Minibinder variants against a DUF1330 domain-containing protein

The target was a DUF1330 domain-containing protein from Actinomycetota.

Target sequence: MAALFIAQVQVDDADAYGAYSAAAGASIGTHSARPKAITDDPVVVEGSWHGPRTIVLEFDDVDAAKAWYYSDEYQEAKKLRESGVVVNAVIVPCF

Starting binder sequence: NKLKEEIKKVLEEALKVAEEVIKKHKNVQLEFLRDFLKGVIQAGVFSEIAVKNFKKNVKDFYENGILDEEEFKEFIKLIEKLEILVKELKKEQ

Predicted starting complex, target first:
Amino acid sequence: MAALFIAQVQVDDADAYGAYSAAAGASIGTHSARPKAITDDPVVVEGSWHGPRTIVLEFDDVDAAKAWYYSDEYQEAKKLRESGVVVNAVIVPCF
Amino acid sequence: NKLKEEIKKVLEEALKVAEEVIKKHKNVQLEFLRDFLKGVIQAGVFSEIAVKNFKKNVKDFYENGILDEEEFKEFIKLIEKLEILVKELKKEQ
Repeated sequence: MAALFIAQVQVDDADAYGAYSAAAGASIGTHSARPKAITDDPVVVEGSWHGPRTIVLEFDDVDAAKAWYYSDEYQEAKKLRESGVVVNAVIVPCF
Repeated sequence: NKLKEEIKKVLEEALKVAEEVIKKHKNVQLEFLRDFLKGVIQAGVFSEIAVKNFKKNVKDFYENGILDEEEFKEFIKLIEKLEILVKELKKEQ
């Protein structure tokens, strides 16, 4: 069963996001994360959408997505976005 | 290790290409690719999985008009070198 990491990202500090994103790149290479969507222009069809930057990464399963998210590599990168970037994110099991 | 050094050189060339394309077309998908390459180079993560992800991204970007044909061909040439080198590195295990 695959899993999706879905993030809504508001970037108030582009330098902070850039540092975070570059640091996070290493964790993606070691955990088989597959980008499925990367956009600043999601089509909002109902309600409101936090972001607007929308990132979708696919993993082999929920455990793989959790292993990536809670890895030391990703958690160290995440510290670089503690201010100036507001993220809402979920891991969604999928077929 | 000479294979690891060669892989790093090819990845650095790919990063330069990505940075040049971003100057022409500021685009969040290309920024994601640039940051992925920076991370892989910095961490020394030279795996078949990383190269496969790189290739898929480049193909998707071309199919969706984010890369033109010349840019696509330039990336694919580098990716094909990486595929060979990473397979050779695995054999030296």

All structures and binding effects described here came from computation, and none was measured.

1. In silico, K38I left affinity for the target about where it was. The lysine, on the binder's second helix, had rested against target A22, and the isoleucine did the same. An alanine offers only a methyl group, so the aliphatic part of either side chain probably served equally well. The starting design remained the reference, the best design so far against which each round was judged.

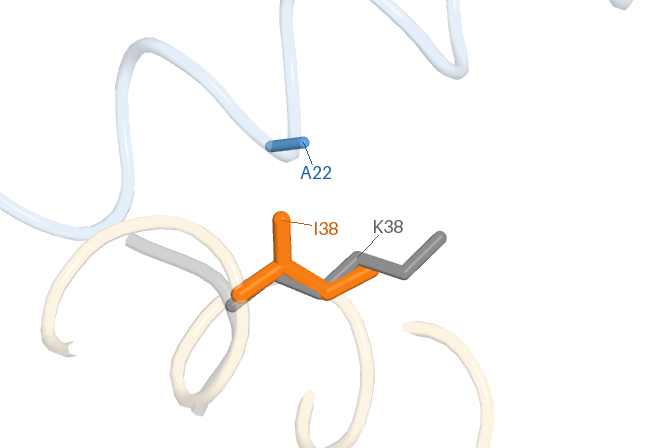
K38I beside target A22, with the old side chain in gray, the new one in orange and target residues in blue. Throughout, dashed lines are the polar contacts of just the one model drawn; some don't hold up in repeat predictions, and the text doesn't count them.

2. Here K38M with V45Y lowered predicted binding. In the reference, binder K38 lay against target A22, and V45, in a binder loop, against target T30; the variant could not be placed on the target with confidence. Since position 38 had accepted isoleucine, I suspected the bulky tyrosine, although neither mutation was tested alone. Both were dropped.

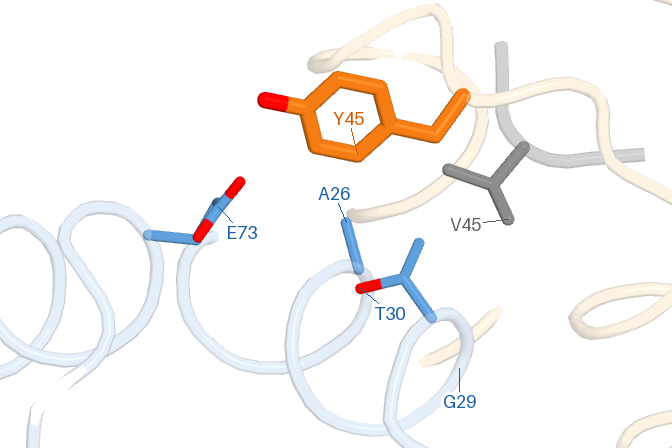
V45Y with target A26, G29, T30 and E73.

3. With E31L, the binder was predicted to hold the target less tightly. The glutamate, on helix 2, had only grazed target R53, and the leucine variant had no reliable binding mode. A carboxylate can attract an arginine without close packing, so losing the charge may have cost more than that light contact suggested. The reference kept E31.

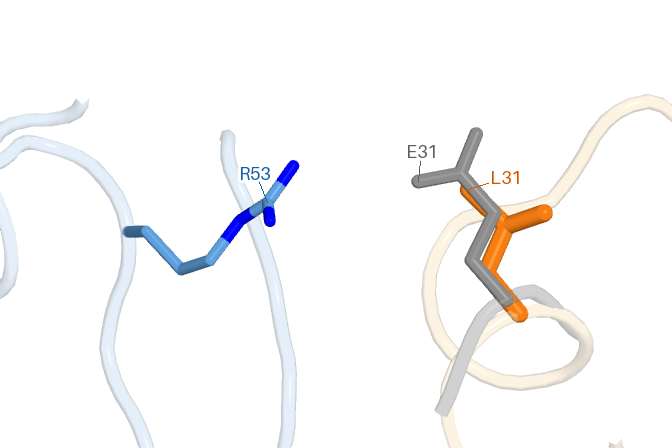
E31L with target R53.

4. For Q29F with E31F, the computed direction of binding was sharply downward. Binder Q29, on helix 2, had packed against target I38 and hydrogen-bonded to its backbone, while binder E31 sat at the edge of target R53. No trustworthy complex emerged. Phenylalanine supplies neither an amide nor a negative charge, and two large rings may also have been hard to fit against the target's strands. The pair was set aside.

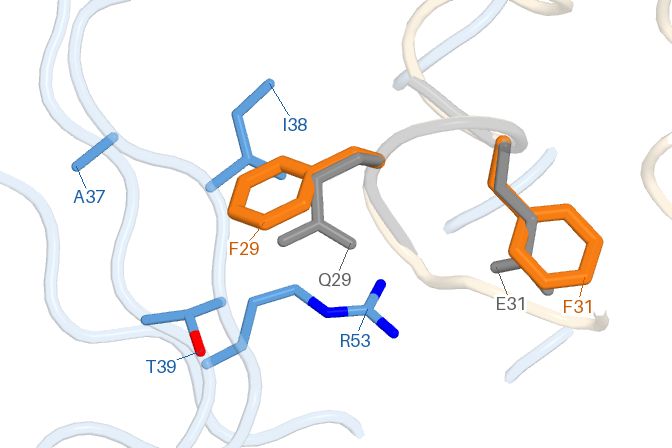
Q29F and E31F laid onto the earlier design's pose, with target A37, I38, T39 and R53.

5. Grafting V40S and S47N onto the reference left its modelled grip essentially unchanged. Binder V40, on helix 2, had brushed target G25 and A26, and the serine still brushed A26. In the binder loop, asparagine at 47 skimmed target G29 just as the serine had. Both positions were only lightly engaged, which probably explained their tolerance, and the reference stayed as it was.

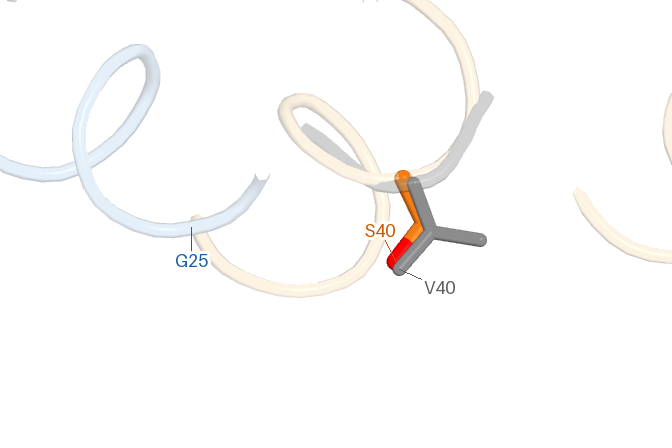
V40S with target G25.

6. The predicted interaction of the G39A and I49V variant lost a great deal of strength against the reference. Binder G39, on helix 2, had lain just within reach of target A22, G25 and A26, and I49, on helix 3, had grazed target S32. The variant found no convincing placement. Glycine lets two helices approach closely, so even an added methyl could have held them apart, but the shorter side chain at 49 may have contributed. Neither was retained.

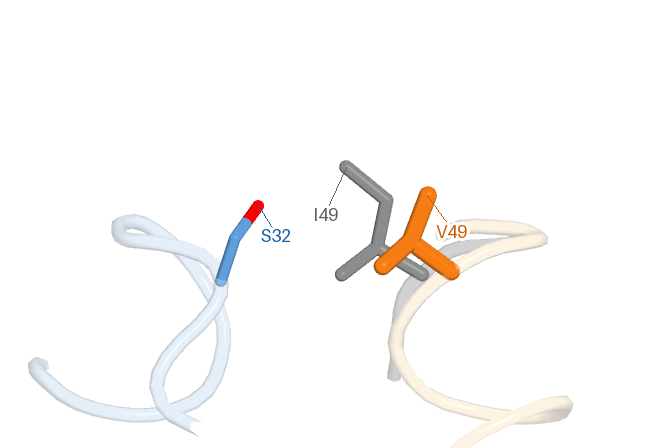
I49V laid onto the earlier design's pose, with target S32.

7. In silico, F32L lowered affinity for the target. The phenylalanine had reached from helix 2 into a hydrophobic patch formed by target I28, P35 and I38, spanning helix and strand residues. The leucine variant's pose was too uncertain to read contacts from. Since leucine is also hydrophobic, the loss suggested that this patch needed the size or flat face of the ring. F32 stayed.

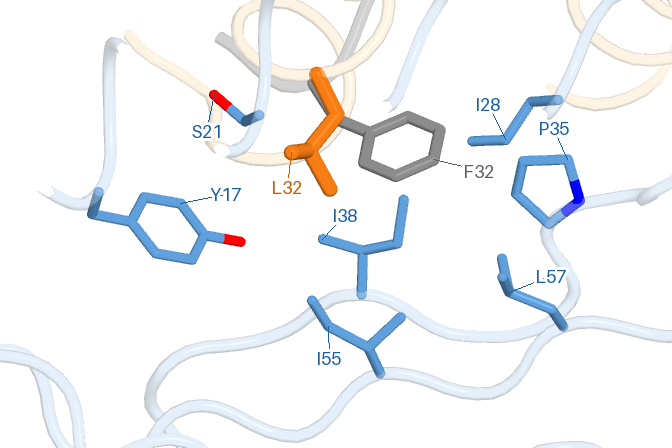
F32L among target residues including I28, P35, I38 and L57.

8. Here K56R raised predicted binding. The lysine, on helix 3, had made no lasting contact with the target, whereas the arginine lay against target R34, and elsewhere binder F36 gained packing with target G29. This brought two positive charges close together, but flat guanidinium groups can stack despite their charge, and the added contact apparently outweighed the repulsion. The K56R variant became the reference.

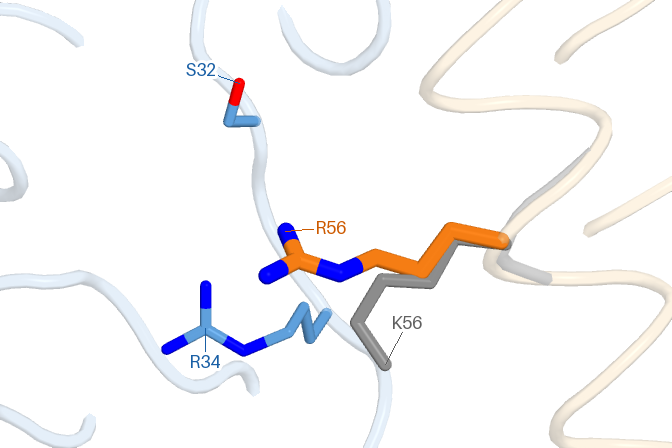
K56R with target S32 and R34, the old binder laid onto the new pose.

9. With V28E, the binder appeared in the model to bind about as tightly as the reference. The glutamate, on helix 2, kept the valine's packing against target I38 and T39 and added a hydrogen bond to the backbone of target D40. It also came near the negative charge of that aspartate, so the new bond and the repulsion may have cancelled. Valine was kept.

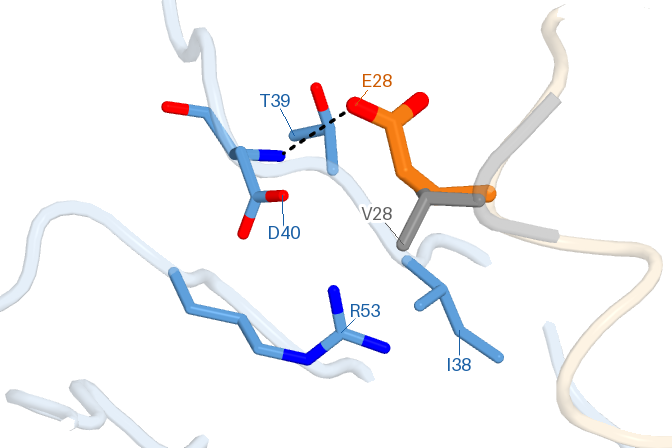
V28E with target I38, T39, D40 and R53.

10. For D35N with V40F, computed binding moved in no clear direction. On helix 2, the asparagine stayed against target S21 but lost the aspartate's hydrogen bond to it. The phenylalanine settled on target A26 and G29, where valine had only brushed A26. Either both changes mattered little or the extra packing paid for the lost bond; the round could not distinguish these. Neither mutation was carried forward.

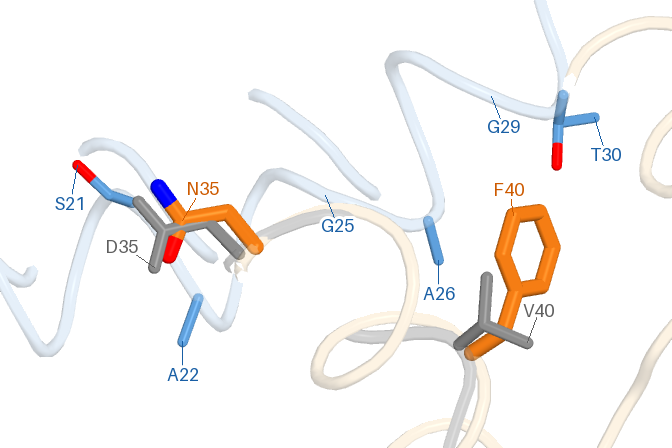
D35N and V40F with target S21, A22, G25, A26, G29 and T30.

11. Grafting G39Y and N53Y onto the reference greatly loosened its predicted grip. In the current reference, binder G39 made a backbone-to-backbone hydrogen bond with target A22. Binder N53, on helix 3, lay against target S32 and hydrogen-bonded both to it and to the backbone of target G29. The variant had no dependable pose. Both sites seemed too close-fitting for a tyrosine, though either mutation could have accounted for the loss, and both were discarded.

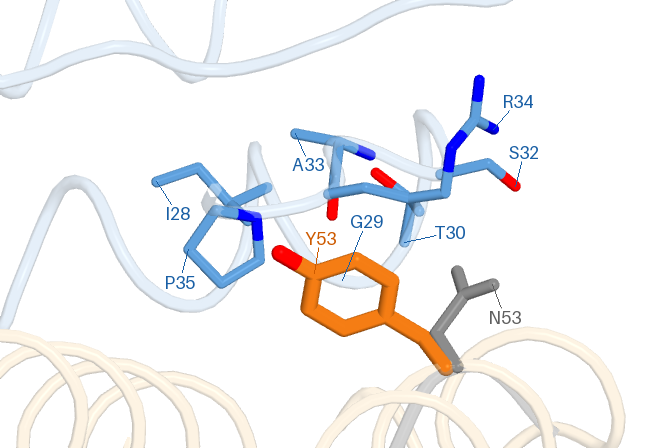
N53Y laid onto the earlier design's pose, with target residues including G29, S32, A33 and R34.

12. The modelled interaction of the E31Q and D35L variant was far weaker than that of the reference. By this stage binder E31 formed a salt bridge with target R53, while binder D35 touched and hydrogen-bonded to target S21. With both carboxylates gone from helix 2, the binder could not be positioned reliably. Losing the charge at 31 would fit round 3, and leucine may have suited the serine less well than asparagine had. The reference stood.

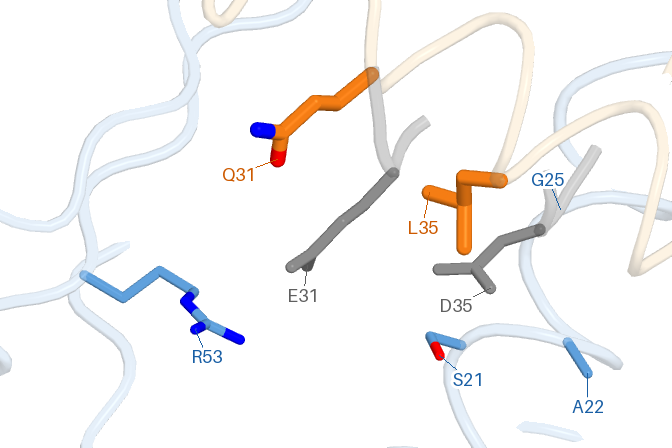
D35L and E31Q with target S21, A22, G25 and R53.

13. In silico, F32G with D35S cut affinity severely. Glycine removed the ring that had covered target I28, P35 and I38, and serine shortened the side chain that had bonded to target S21. No well-defined complex was obtained. Since even leucine had fallen short at 32, glycine was the likelier cause, and it may also have destabilized helix 2, but the serine's share was unknown. Neither went forward.

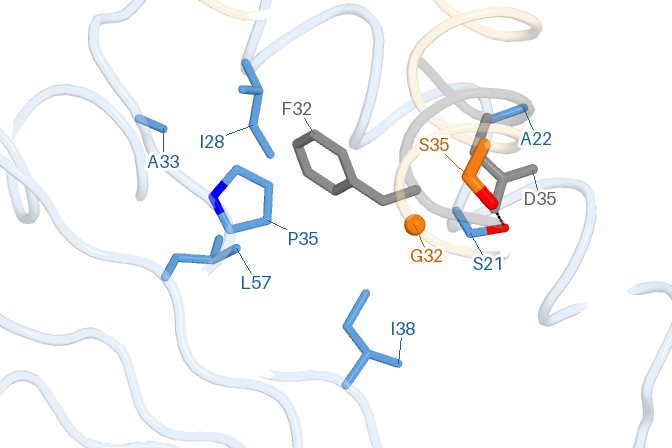
D35S and F32G with target residues including S21, I28, P35, I38 and L57.

14. Here V40I with F61Y raised computed binding. The isoleucine lightly touched target G25, A26 and G29, where valine had reached only A26. On helix 3, F61 had rested on target P35, whereas the tyrosine merely grazed target I38. Elsewhere, binder F36 shifted its packing from target G29 to G25, while G29 gained packing from binder V45 and a hydrogen bond to its backbone from binder S47. Binder K38 lost its contact with target A22. The mutated residues' own contacts hardly explained the gain, which may have come from this resettling. The double mutant became the reference.

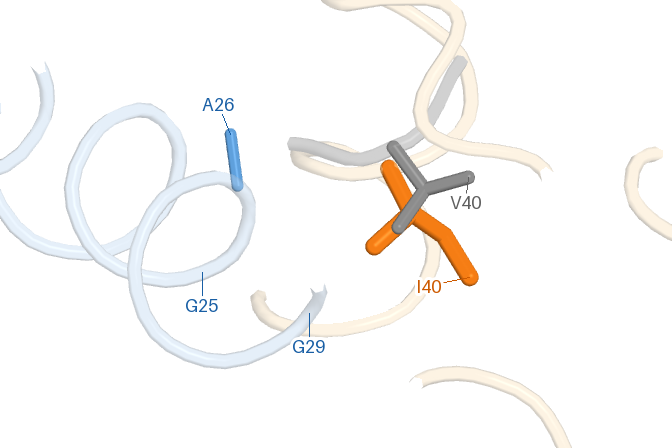
V40I with target G25, A26 and G29.

15. With Q29N and I49K, the binder was expected to bind far less tightly. Asparagine, one methylene shorter than glutamine, lost the hydrogen bond to the backbone of target I38 and scarcely reached that residue. Binder I49 had lain against target T30 and H31; the lysine kept T30 and bonded to its backbone, but gave up H31. The contacts that binder F36, V45 and S47 had gained in round 14 disappeared, and new packing elsewhere, including binder F32 on target L57, evidently did not compensate. The two mutations could not be separated, and both were dropped.

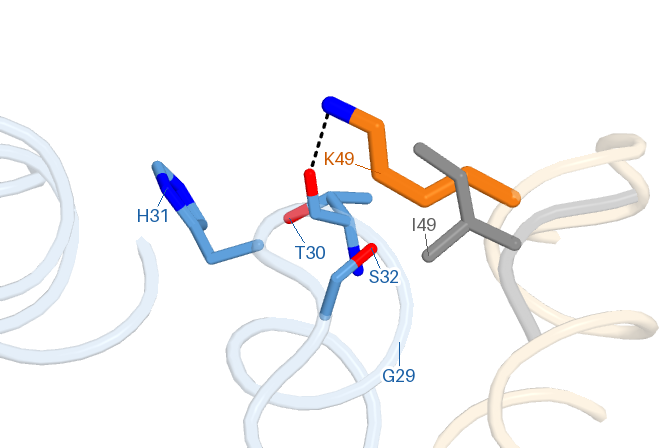
I49K with target G29, T30, H31 and S32.

16. For V21A with F36V, the predicted direction of binding was sharply upward. Binder position 21, on helix 1, had no persistent target contact as either residue. On helix 2, F36 had pressed against target G25 and I28, while the valine only skimmed G25, I28 and G29. Binder F32 gained packing with target I28 and L57, binder Q29 traded its hydrogen bond for packing on target I38, and binder V45 came away from target G29 and T30. The smaller residue at 36 may have let F32 seat more fully, although an indirect effect of V21A could not be excluded. Both mutations entered the reference.

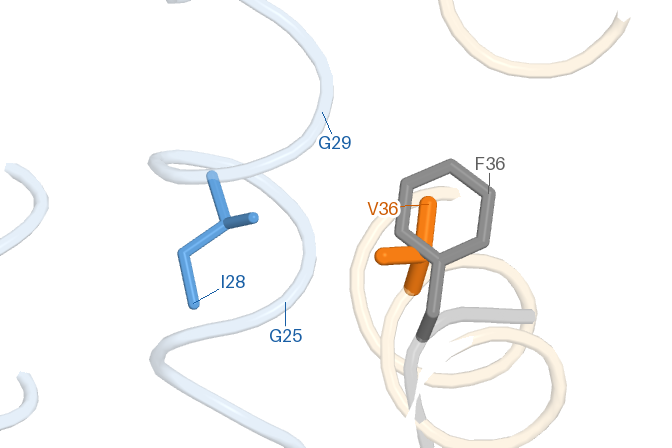
F36V with target G25, I28 and G29.

17. Grafting R56K and Y61E onto the reference loosened its modelled grip drastically. Binder R56 had hydrogen-bonded to target S32 and lain along target R34, and binder Y61 by now rested on target P35. Neither replacement held a stable contact. The salt bridge from binder E31 to target R53 also went, as did the packing of binder F32 on target L57 and binder I49 on target T30. Round 8 suggested that the lysine bore part of the cost, and glutamate was probably a poor partner for a proline ring. The reference was unchanged.

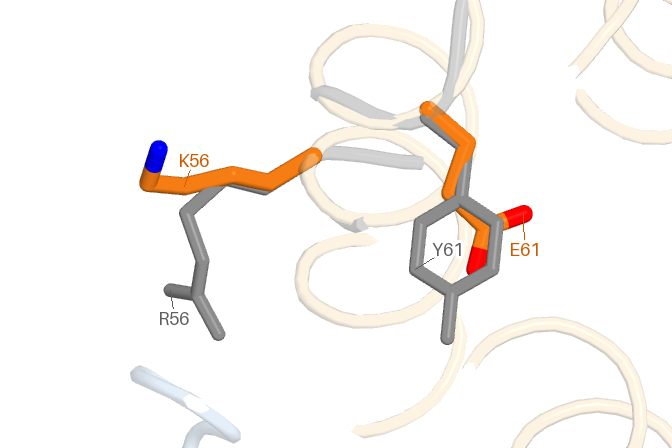
R56K and Y61E, the old binder laid onto the new pose, with no target residues drawn.

18. The computed interaction of the Q29N and R56K variant fell far below that of the reference. Glutamine's packing on target I38 dwindled to a glancing touch, and lysine again failed to keep the arginine's contacts with target S32 and R34. Binder K38 and I49 came off target A22 and T30, respectively, and binder N53 lost its bond to the backbone of target G29. Shortening a contact residue on each of the two helices plausibly unsettled the whole face. Neither mutation was kept.

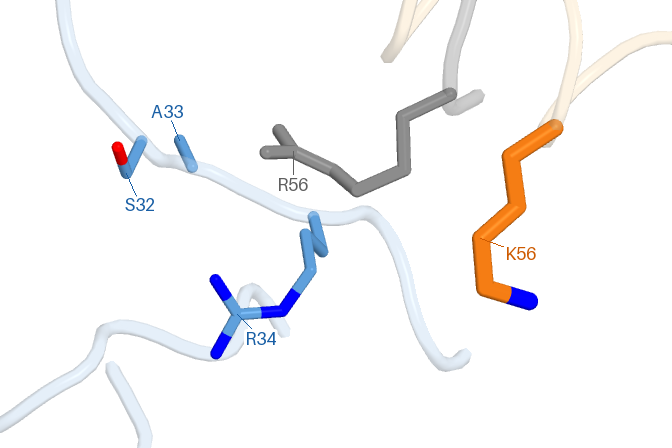
R56K with target S32, A33 and R34.

The best design overall was the round 16 variant, carrying V21A, F36V, V40I, K56R and F61Y. It was predicted to bind far better than the start, and its interface was modelled with confidence.

Final binder sequence: NKLKEEIKKVLEEALKVAEEAIKKHKNVQLEFLRDVLKGIIQAGVFSEIAVKNFKRNVKDYYENGILDEEEFKEFIKLIEKLEILVKELKKEQ

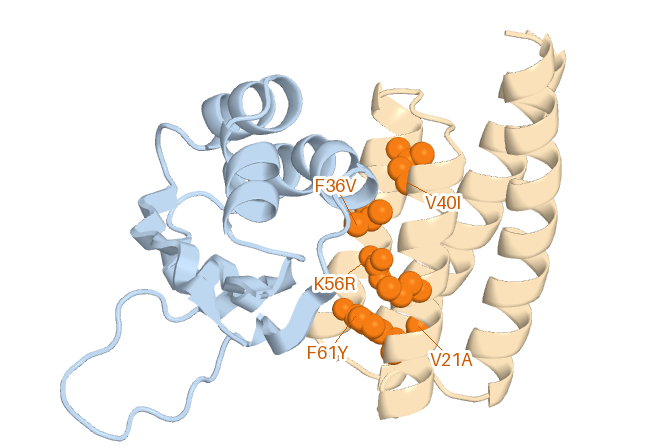
The whole final complex, with the target in pale blue, the binder in pale orange and the side chains that differ from the start as orange spheres.

The predictions favored a binder that met this target with helices 2 and 3. On helix 2, the clearest preferences were for phenylalanine at 32, covering target I28, P35, I38 and L57, and for glutamate at 31, opposite target R53. Paired mutations gave less direct support to glutamine at 29, long enough to reach target I38, to aspartate or perhaps asparagine at 35 beside target S21, and to glycine at 39, where the binder backbone met target A22. Facing the target's glycine- and alanine-rich helix, the best design used valine at 36 and isoleucine at 40, though neither was tested alone. Binder positions 28 and 38 each tolerated a change of charge.

On helix 3, the predictions favored arginine over lysine at 56, against target S32 and R34, despite the like charge. The best design also placed isoleucine at 49 on target T30, asparagines at 53 and 57 to bond with the backbone of target G29 and A33, and an aromatic ring at 61 on target P35; position 57 was never varied. The predictions argued against shrinking binder F32 or removing the charge of binder E31. On the evidence of paired mutations only, they also disfavored shortening binder Q29, adding bulk at binder positions 39 or 53, and putting a charge at 49 or 61.